Engineer: The target is a nitroreductase family deazaflavin-dependent oxidoreductase from Actinomycetes: MQVARAIATVNKYVTNRVQGLWAWLIPPWAVVHHTGRTSGRAFRTPIVGFRTPQGFAIPMLYGPESQWVKNLVAAGGGEIQRGGKRYEFTGPRVISSSDITAKGIAGVYTRSAATALVGTIGRAV

The starting minibinder is: DPLIEELLKPVPEEHRRVIRNLLQEARRRGFKLDRKILRAAVDRLSKMFNQQAQAQAENDRQD

This is the structural model for those sequences.
């Protein structure tokens, strides 16, 4: 067995193990579309969110004073863009992370923040 | 975990908790995370969260 082929085989095994790590660690990003509560302008903010029994939960890694949170609450919602589609996002409310049922990676993200914004994802628009 | 804490030192403080928690859970689930893999994971996660933080700060300035 040639040394070059042995090196390629080892790199393939390392790559496959790292690839599973990345797929598990990095959840699909989504974009929340929200309207400025003062200006009325449209904004887009990248977020990580998860479906939970309490609704679609977006952990607030930067806290409840973030403008995208305030804009969504003031407007009663906005839209979530995920997987190439846009969905209505309605009824957003701030909930303590301890009141959210989430396991696995969703649980880690949720428990890394004190609160999350929870709302309903509706039909595609 | 002393190795994770060492690698988190250059990471902005606001992202350390979520990155620490993600890496600790990965180890709990059986991923074997040596120094090279941990450095790559920290760098990639830190870049991702910095981009998100920059996008949120830009939104705050535009109203």
């Amino acid at each position: 067995m040639q040394v070059a082929r042995a090196i390629a085989t080892v790199n393939k095994y390392v790559t496959n193990r790292v690839q599973g790590l990345w797929a598990w660690l990095i959840p699909p990003w989504a974009v929340v579309h929200h309207t400025g509560r003062t200006s009325g302008r449209a904004f887009r903010t990248p977020i990580v969110g998860f479906r939970t029994p309490q609704g679609f939960a977006i952990p607030m890694l930067y806290g409840p004073e973030s403008q995208w949170v305030k804009n969504l609450v003031a407007a009663g919602g906005g839209e979530i863009q995920r997987g190439g589609k846009r969905y209505e996002f309605t009824g957003p409310r701030v909930i303590s992370s301890s009141d959210i049922t989430a396991k696995g990676i969703a649980g880690v993200y949720t428990r890394s923040a004190a609160t999350a914004l929870v709302g309903t994802i509706g039909r595609a628009v | 975990d002393p190795l994770i804490e060492e690698l988190l030192k250059p990471v902005p403080e606001e992202h350390r908790r979520v990155i620490r928690n993600l890496l600790q859970e990965a180890r709990r689930r059986g991923f074997k995370l040596d120094r090279k893999i941990l450095r790559a994971a920290v760098d990639r996660l830190s870049k991702m969260f910095n981009q998100q933080a920059q996008a949120q700060a830009e939104n705050d300035r535009q109203d």

Analyst: All structures and binding outcomes here are computed predictions, not measurements.

Engineer: Binder D63 hydrogen-bonds to target S39 and rests against F43. Will the target be bound less tightly after D63->S?

Analyst: No, equally tightly in the prediction, so the starting design remains the running best. Serine reaches target Q67 and N71 and holds S39 through its backbone, perhaps offsetting the lost contacts.

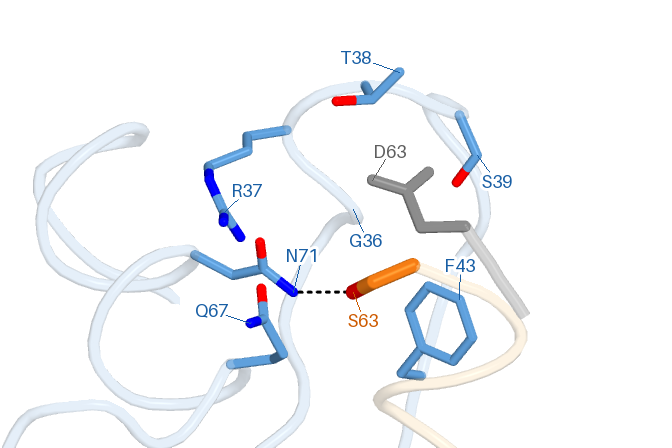
D63->S near target S39, F43, Q67 and N71, with the old side chain gray, the new one orange and target residues blue. Here and below, any dashes link polar atoms that lie close in one sampled model; the text counts only contacts that most of the models share.

Engineer: Binder E25 touches target W24 and V108, K32 grazes target R17, and D60 meets target Q67. Does E25->Q + K32->L + D60->H make the association less stable?

Analyst: Yes, predicted stability falls, and the mutant is dropped. Q25 and H60 keep the same partners and L32 settles against target R17, so the contacts don't explain the loss.

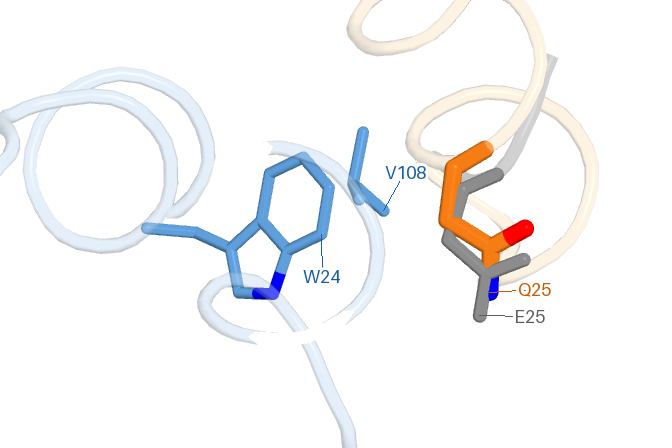
E25->Q beside target W24 and V108.

Engineer: Binder A53 lies against target Y62. Assess whether A53->M damages binding.

Analyst: It doesn't; modelled binding is stable, and alanine stays. Methionine still meets only target Y62, so its extra length apparently adds little.

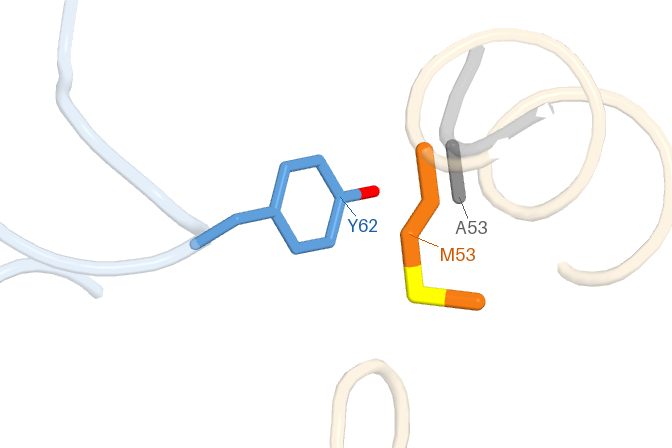
A53->M beside target Y62.

Engineer: Binder E25 touches target W24 and V108, while Q52 contacts target W29, P46 and Y62, hydrogen-bonding to the P46 backbone. If E25->Q + Q52->W were the only difference from the running best, would binding remain the same?

Analyst: Yes, it is predicted to, and neither is kept. Those contacts persist, and tryptophan adds target I47, V48 and L61. Covering more surface does not by itself make a better design.

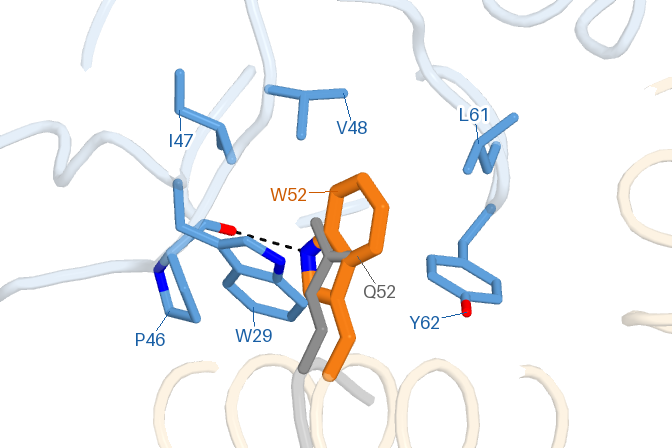
Q52->W among target W29, P46, I47, V48, L61 and Y62.

Engineer: Binder R44 leans on target W22. Will the target be bound less tightly after R44->M?

Analyst: No, predicted binding is about equal, so arginine stays. Methionine keeps target W22 and adds V10, while binder L22 loses target L25. Either long side chain can probably cover the tryptophan ring.

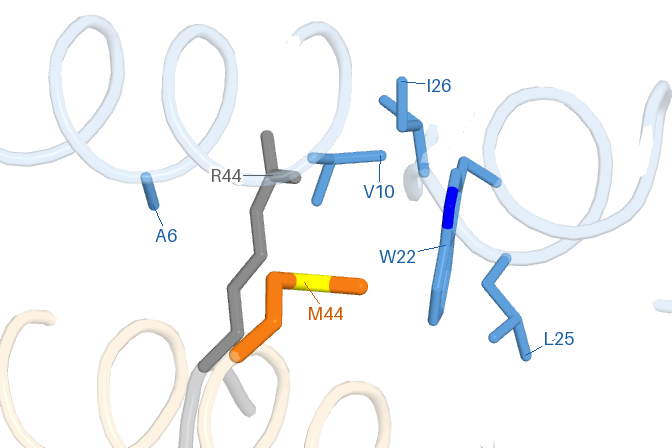
R44->M near target V10, W22 and L25.

Engineer: Binder M48 sits against target W29. Does M48->L make the association less stable?

Analyst: No, computed stability is about the same, and leucine is not adopted. It only brushes target P27 and W29, and binder Q52 and N59 lose some packing, suggesting these contacts contribute little.

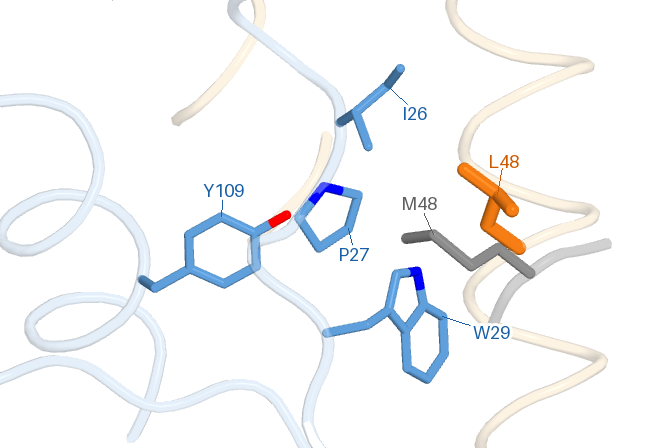
M48->L near target P27 and W29.

Engineer: Binder L22 nestles among target L25, I105, V108 and Y109; K32 and L45 skim target R17 and L25, respectively. Assess whether L22->A + K32->S + L45->R damages binding.

Analyst: It does; predicted binding suffers badly, and the mutant is rejected. No reliable bound arrangement emerges. Shrinking a hydrophobic anchor while adding a charge nearby could be responsible, but no substitution is isolated.

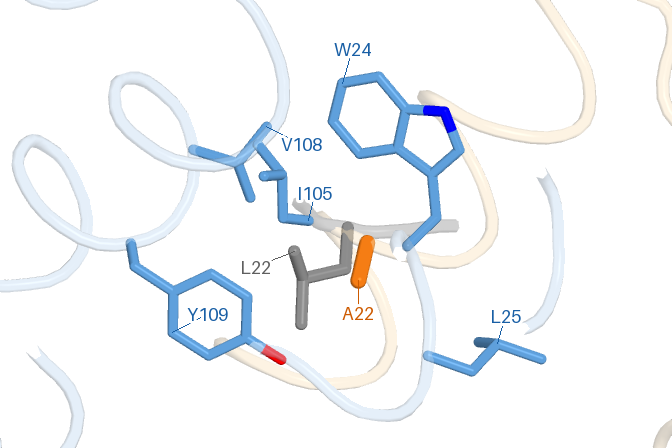
The site of L22->A, with target L25, I105, V108 and Y109.

Engineer: Binder Q52 touches target W29, P46 and Y62, while R61 has no steady partner. With only Q52->L + R61->E, would binding remain the same?

Analyst: No, it is predicted to increase, making this the running best. Leucine keeps those neighbours without the hydrogen bond to target P46, and binder D63 gains bonds to the backbone of target R37 and T38. A nonpolar side chain plausibly suits the ring-lined site at 52, though E61 may contribute.

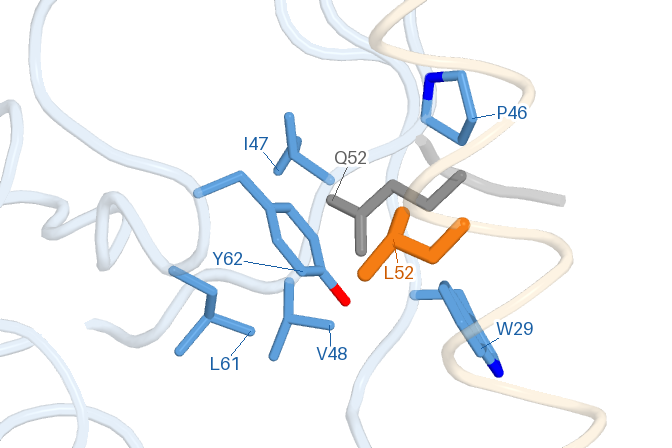
Q52->L among target W29, P46 and Y62.

Engineer: Binder M48 now contacts target P27 and W29. Will the target be bound less tightly after M48->Q?

Analyst: No, more tightly in the prediction, so Q48 joins the running best. It only grazes those residues; binder E25 gains a salt bridge to target R111, and F49 loses target L61. Since leucine brought no gain earlier, polarity may suit this spot, or the benefit may be indirect.

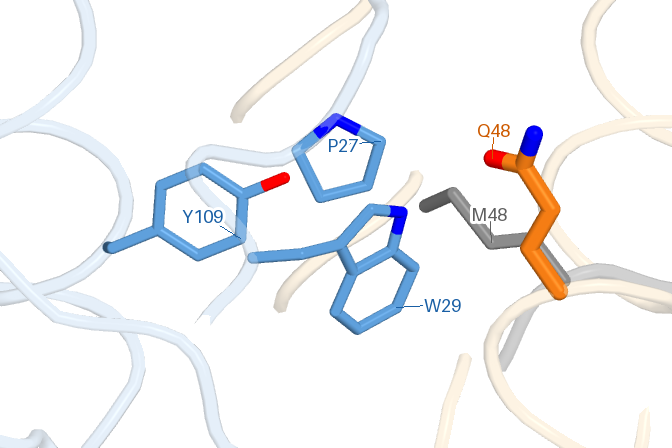
M48->Q near target P27 and W29.

Engineer: Binder L22 fits against target I105, V108 and Y109. Does L22->F make the association less stable?

Analyst: Yes, the modelled association weakens, so leucine stays. Phenylalanine keeps those partners and adds target W24 and L25, but its rigid ring may fit this hydrophobic patch less comfortably.

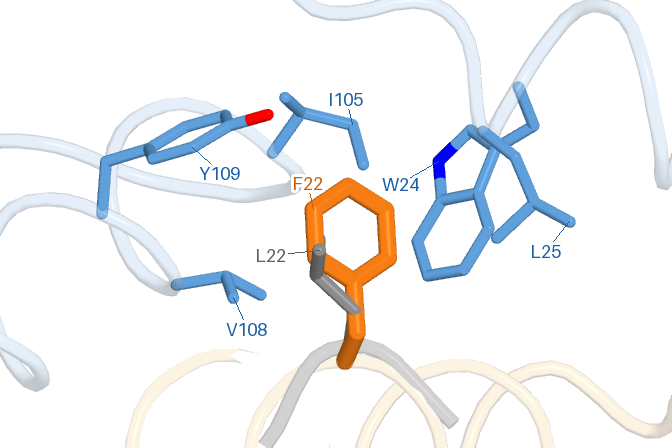
L22->F among target W24, L25, I105, V108 and Y109.

Engineer: Binder F49 touches target Y109 and bonds through its backbone to Y62. L52 meets target W29, P46 and Y62, and D63 skims the target loop around S39. Assess whether F49->Y + L52->N + D63->E damages binding.

Analyst: It does; predicted binding drops sharply, and none is kept. Y49 adds a hydrogen bond to target Y109 and E63 a salt bridge to target R37, but N52 loses target Y62 and binder E25 loses its bridge. Poorer nonpolar packing may outweigh the new polar contacts.

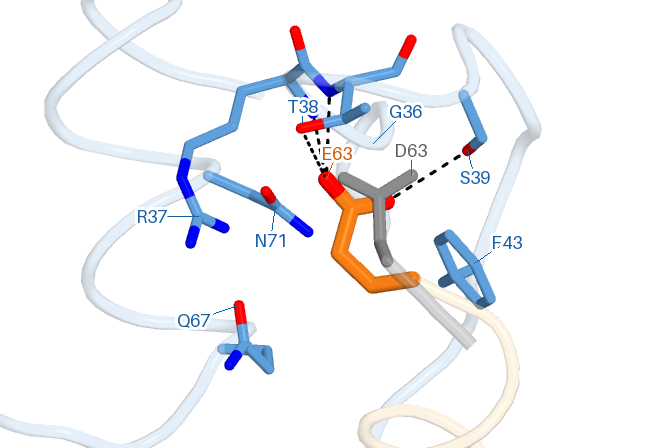
D63->E beside target R37, T38 and S39.

Engineer: Binder I37 brushes target L21 and W22. Q56 hydrogen-bonds to target P46 and W68, and N59 to target R44 and T45. If I37->T + Q56->A + N59->W were the only difference, would binding remain the same?

Analyst: No, it is expected to decrease, so the running best stands. T37 remains peripheral, A56 just reaches target T45, and W59 finds no steady partner. The missing hydrogen bonds are a likely cause.

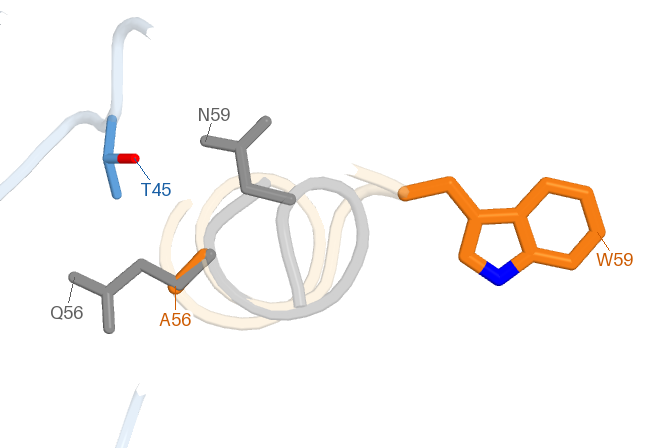
N59->W and Q56->A near target T45, with the old binder laid onto the new pose.

Engineer: Binder N50 makes no lasting target contact. Will the target be bound less tightly after N50->D?

Analyst: No, about as tightly in the prediction, and asparagine stays. Aspartate also has no partner, which probably explains the indifference.

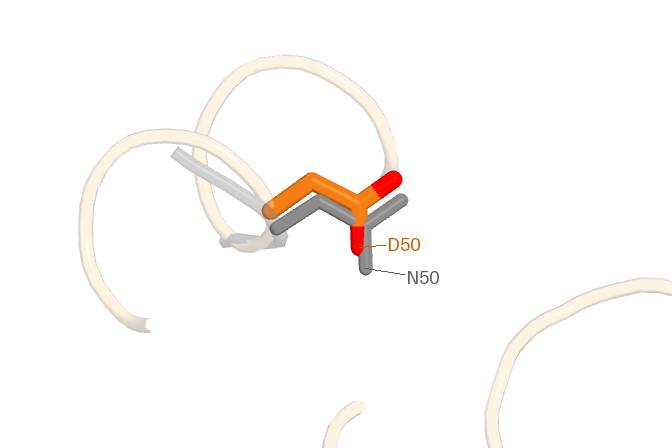
N50->D, with no target residue close enough to draw.

Engineer: Binder H15 touches and hydrogen-bonds to target Y62, D34 lacks a steady partner, and N59 bonds to target R44 and T45. Does H15->N + D34->S + N59->D make the association less stable?

Analyst: No, predicted stability is similar, and the mutant is set aside. N15 still bonds to target Y62 and D59 to target T45, while S34 remains free. Preserving those bonds may matter more than which polar residue makes them.

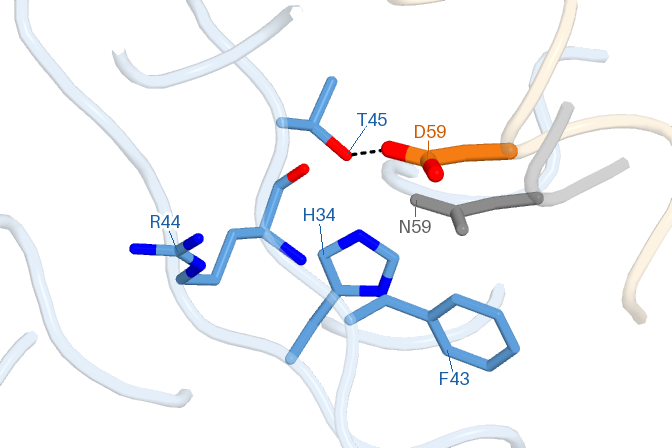
N59->D near target R44 and T45.

Engineer: Binder E25 contacts target W24, V108 and R111, D34 is free, and D63 skims the target's S39 loop. Assess whether E25->D + D34->S + D63->Q damages binding.

Analyst: It doesn't; computed binding holds, and the running best is unchanged. The shorter D25 keeps only target V108, while Q63 meets target S39 and Q67. The salt bridge to target R111 therefore seems dispensable, unless its loss is compensated.

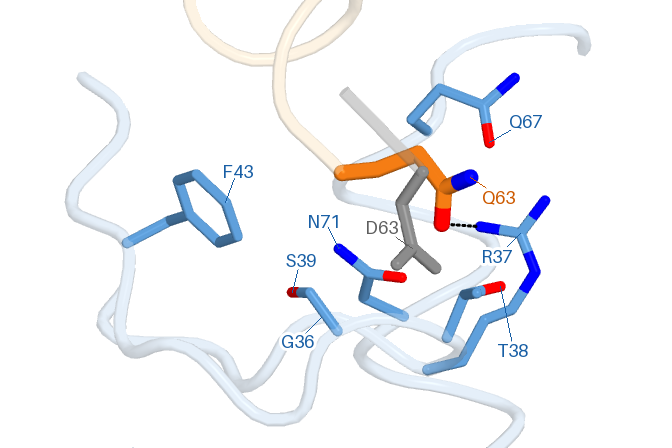
D63->Q near target S39 and Q67.

Engineer: Binder E14 touches target Y62, binder R17 meets target S112 and bonds to the R111 backbone, and binder E58 has no steady partner. With only E14->R + R17->K + E58->R, would binding remain the same?

Analyst: No, predicted binding increases, and all three enter the running best. R14 keeps target Y62, K17 keeps target S112 but loses the hydrogen bond, and R58 stays free. These contacts don't account for the gain.

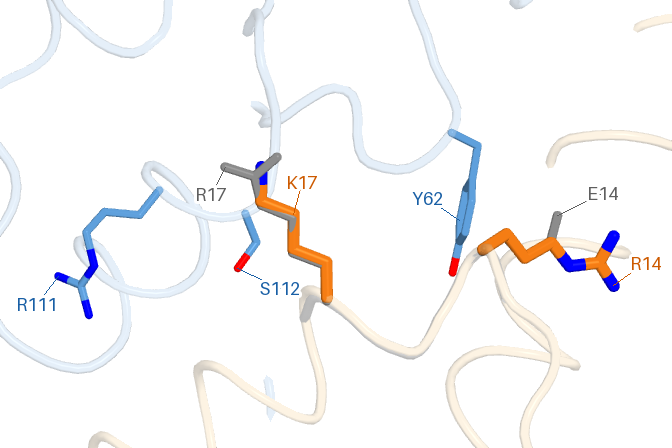
R17->K and E14->R near target Y62, R111 and S112.

Engineer: Binder V18 sits against target Y109 and S112, and K32 grazes target R17. Will the target be bound less tightly after V18->K + K32->R?

Analyst: Yes, far less tightly in the prediction, so both are discarded. K18 loses target Y109, and binder R14 and H15 lose target Y62, while R32 remains marginal. A long, charged side chain probably disrupts valine's snug site, though that substitution is not isolated.

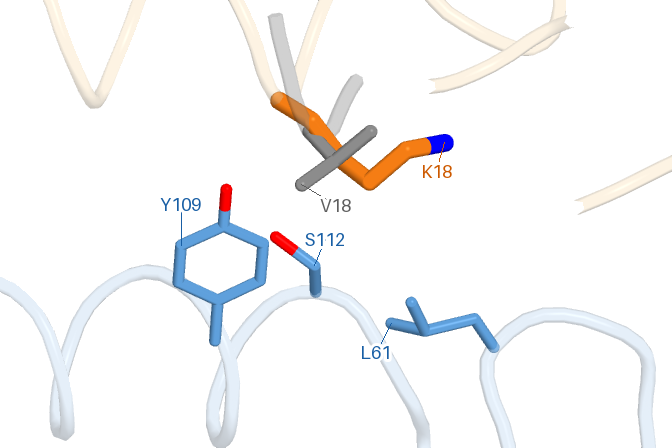
V18->K near target L61, Y109 and S112.

Engineer: Binder N21 hydrogen-bonds to target S112, Q56 to target P46 and W68, and N59 to target T45. Does N21->D + Q56->T + N59->D make the association less stable?

Analyst: Yes, much less stable as modelled, and the mutant is rejected. D21 and T56 lose those bonds, while D59 keeps its own. D59 was tolerated in an earlier combination, making the other two likelier causes.

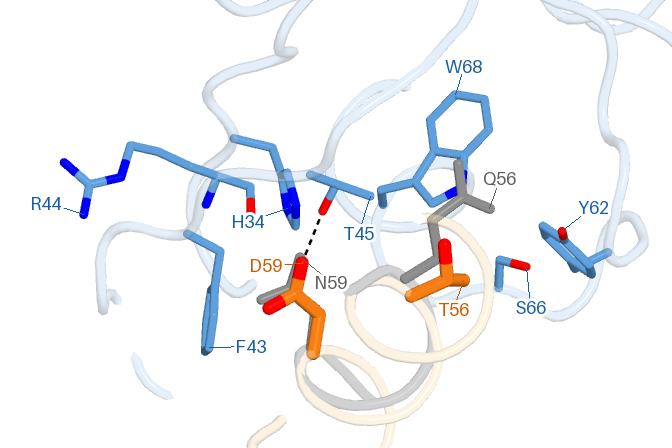
Q56->T and N59->D near target T45, Y62 and W68.

Engineer: Binder A40 touches target W22, D60 meets target Q67, and D63 contacts target G36 and N71. Assess whether A40->L + D60->T + D63->L damages binding.

Analyst: It does; predicted binding suffers, and none is kept. L40 and T60 only skim their partners, although L63 makes backbone bonds with target R37, T38 and S39. Leucine may be too bulky to sit as closely against target W22 as alanine does.

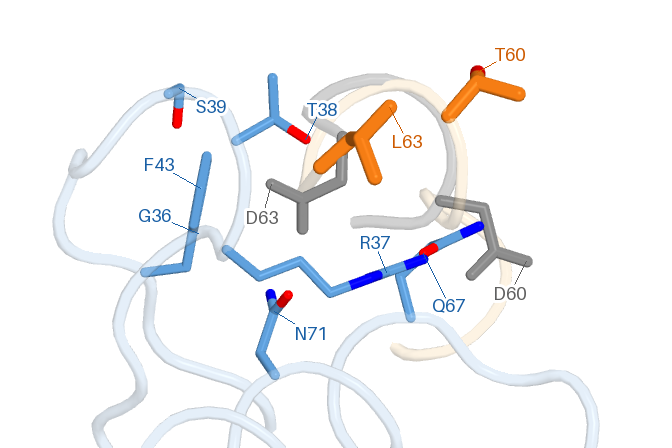
D63->L and D60->T near target R37, T38, S39 and Q67.

Engineer: Which design is best overall?

Analyst: It carries E14->R + R17->K + M48->Q + Q52->L + E58->R + R61->E and is predicted to bind far better than the start, with a confidently modelled interface: DPLIEELLKPVPERHRKVIRNLLQEARRRGFKLDRKILRAAVDRLSKQFNQLAQAQARNDEQD

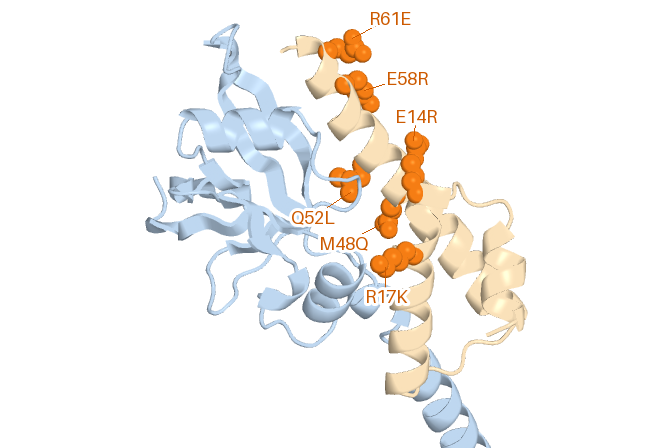
The final complex, with the target pale blue, the binder pale orange and side chains that differ from the start as orange spheres.

Engineer: What does this target want from a binder?

Analyst: On the binder's second helix, the predictions favor aliphatic V18 and L22 against the target patch around Y109, flanked by hydrogen-bonding side chains at 15 and 21 for target Y62 and S112. Binder F31 and L33 cover target L21, while small A26, A40 and A41 lie against target W24 and W22.

On the third helix, they favor glutamine at 48, F49 against target Y109, leucine at 52 among target W29, P46 and Y62, and polar Q56 and N59 bonding to target W68 and T45. Several of these preferences rest on combined substitutions, while binder positions 44, 50, 53 and 63 each tolerate a lone one.

The predictions argue against an aromatic ring at 22 and, less directly, against shrinking 22, charging 18, placing asparagine at 52 or shortening 56. Extra contacts alone are a poor guide to predicted binding.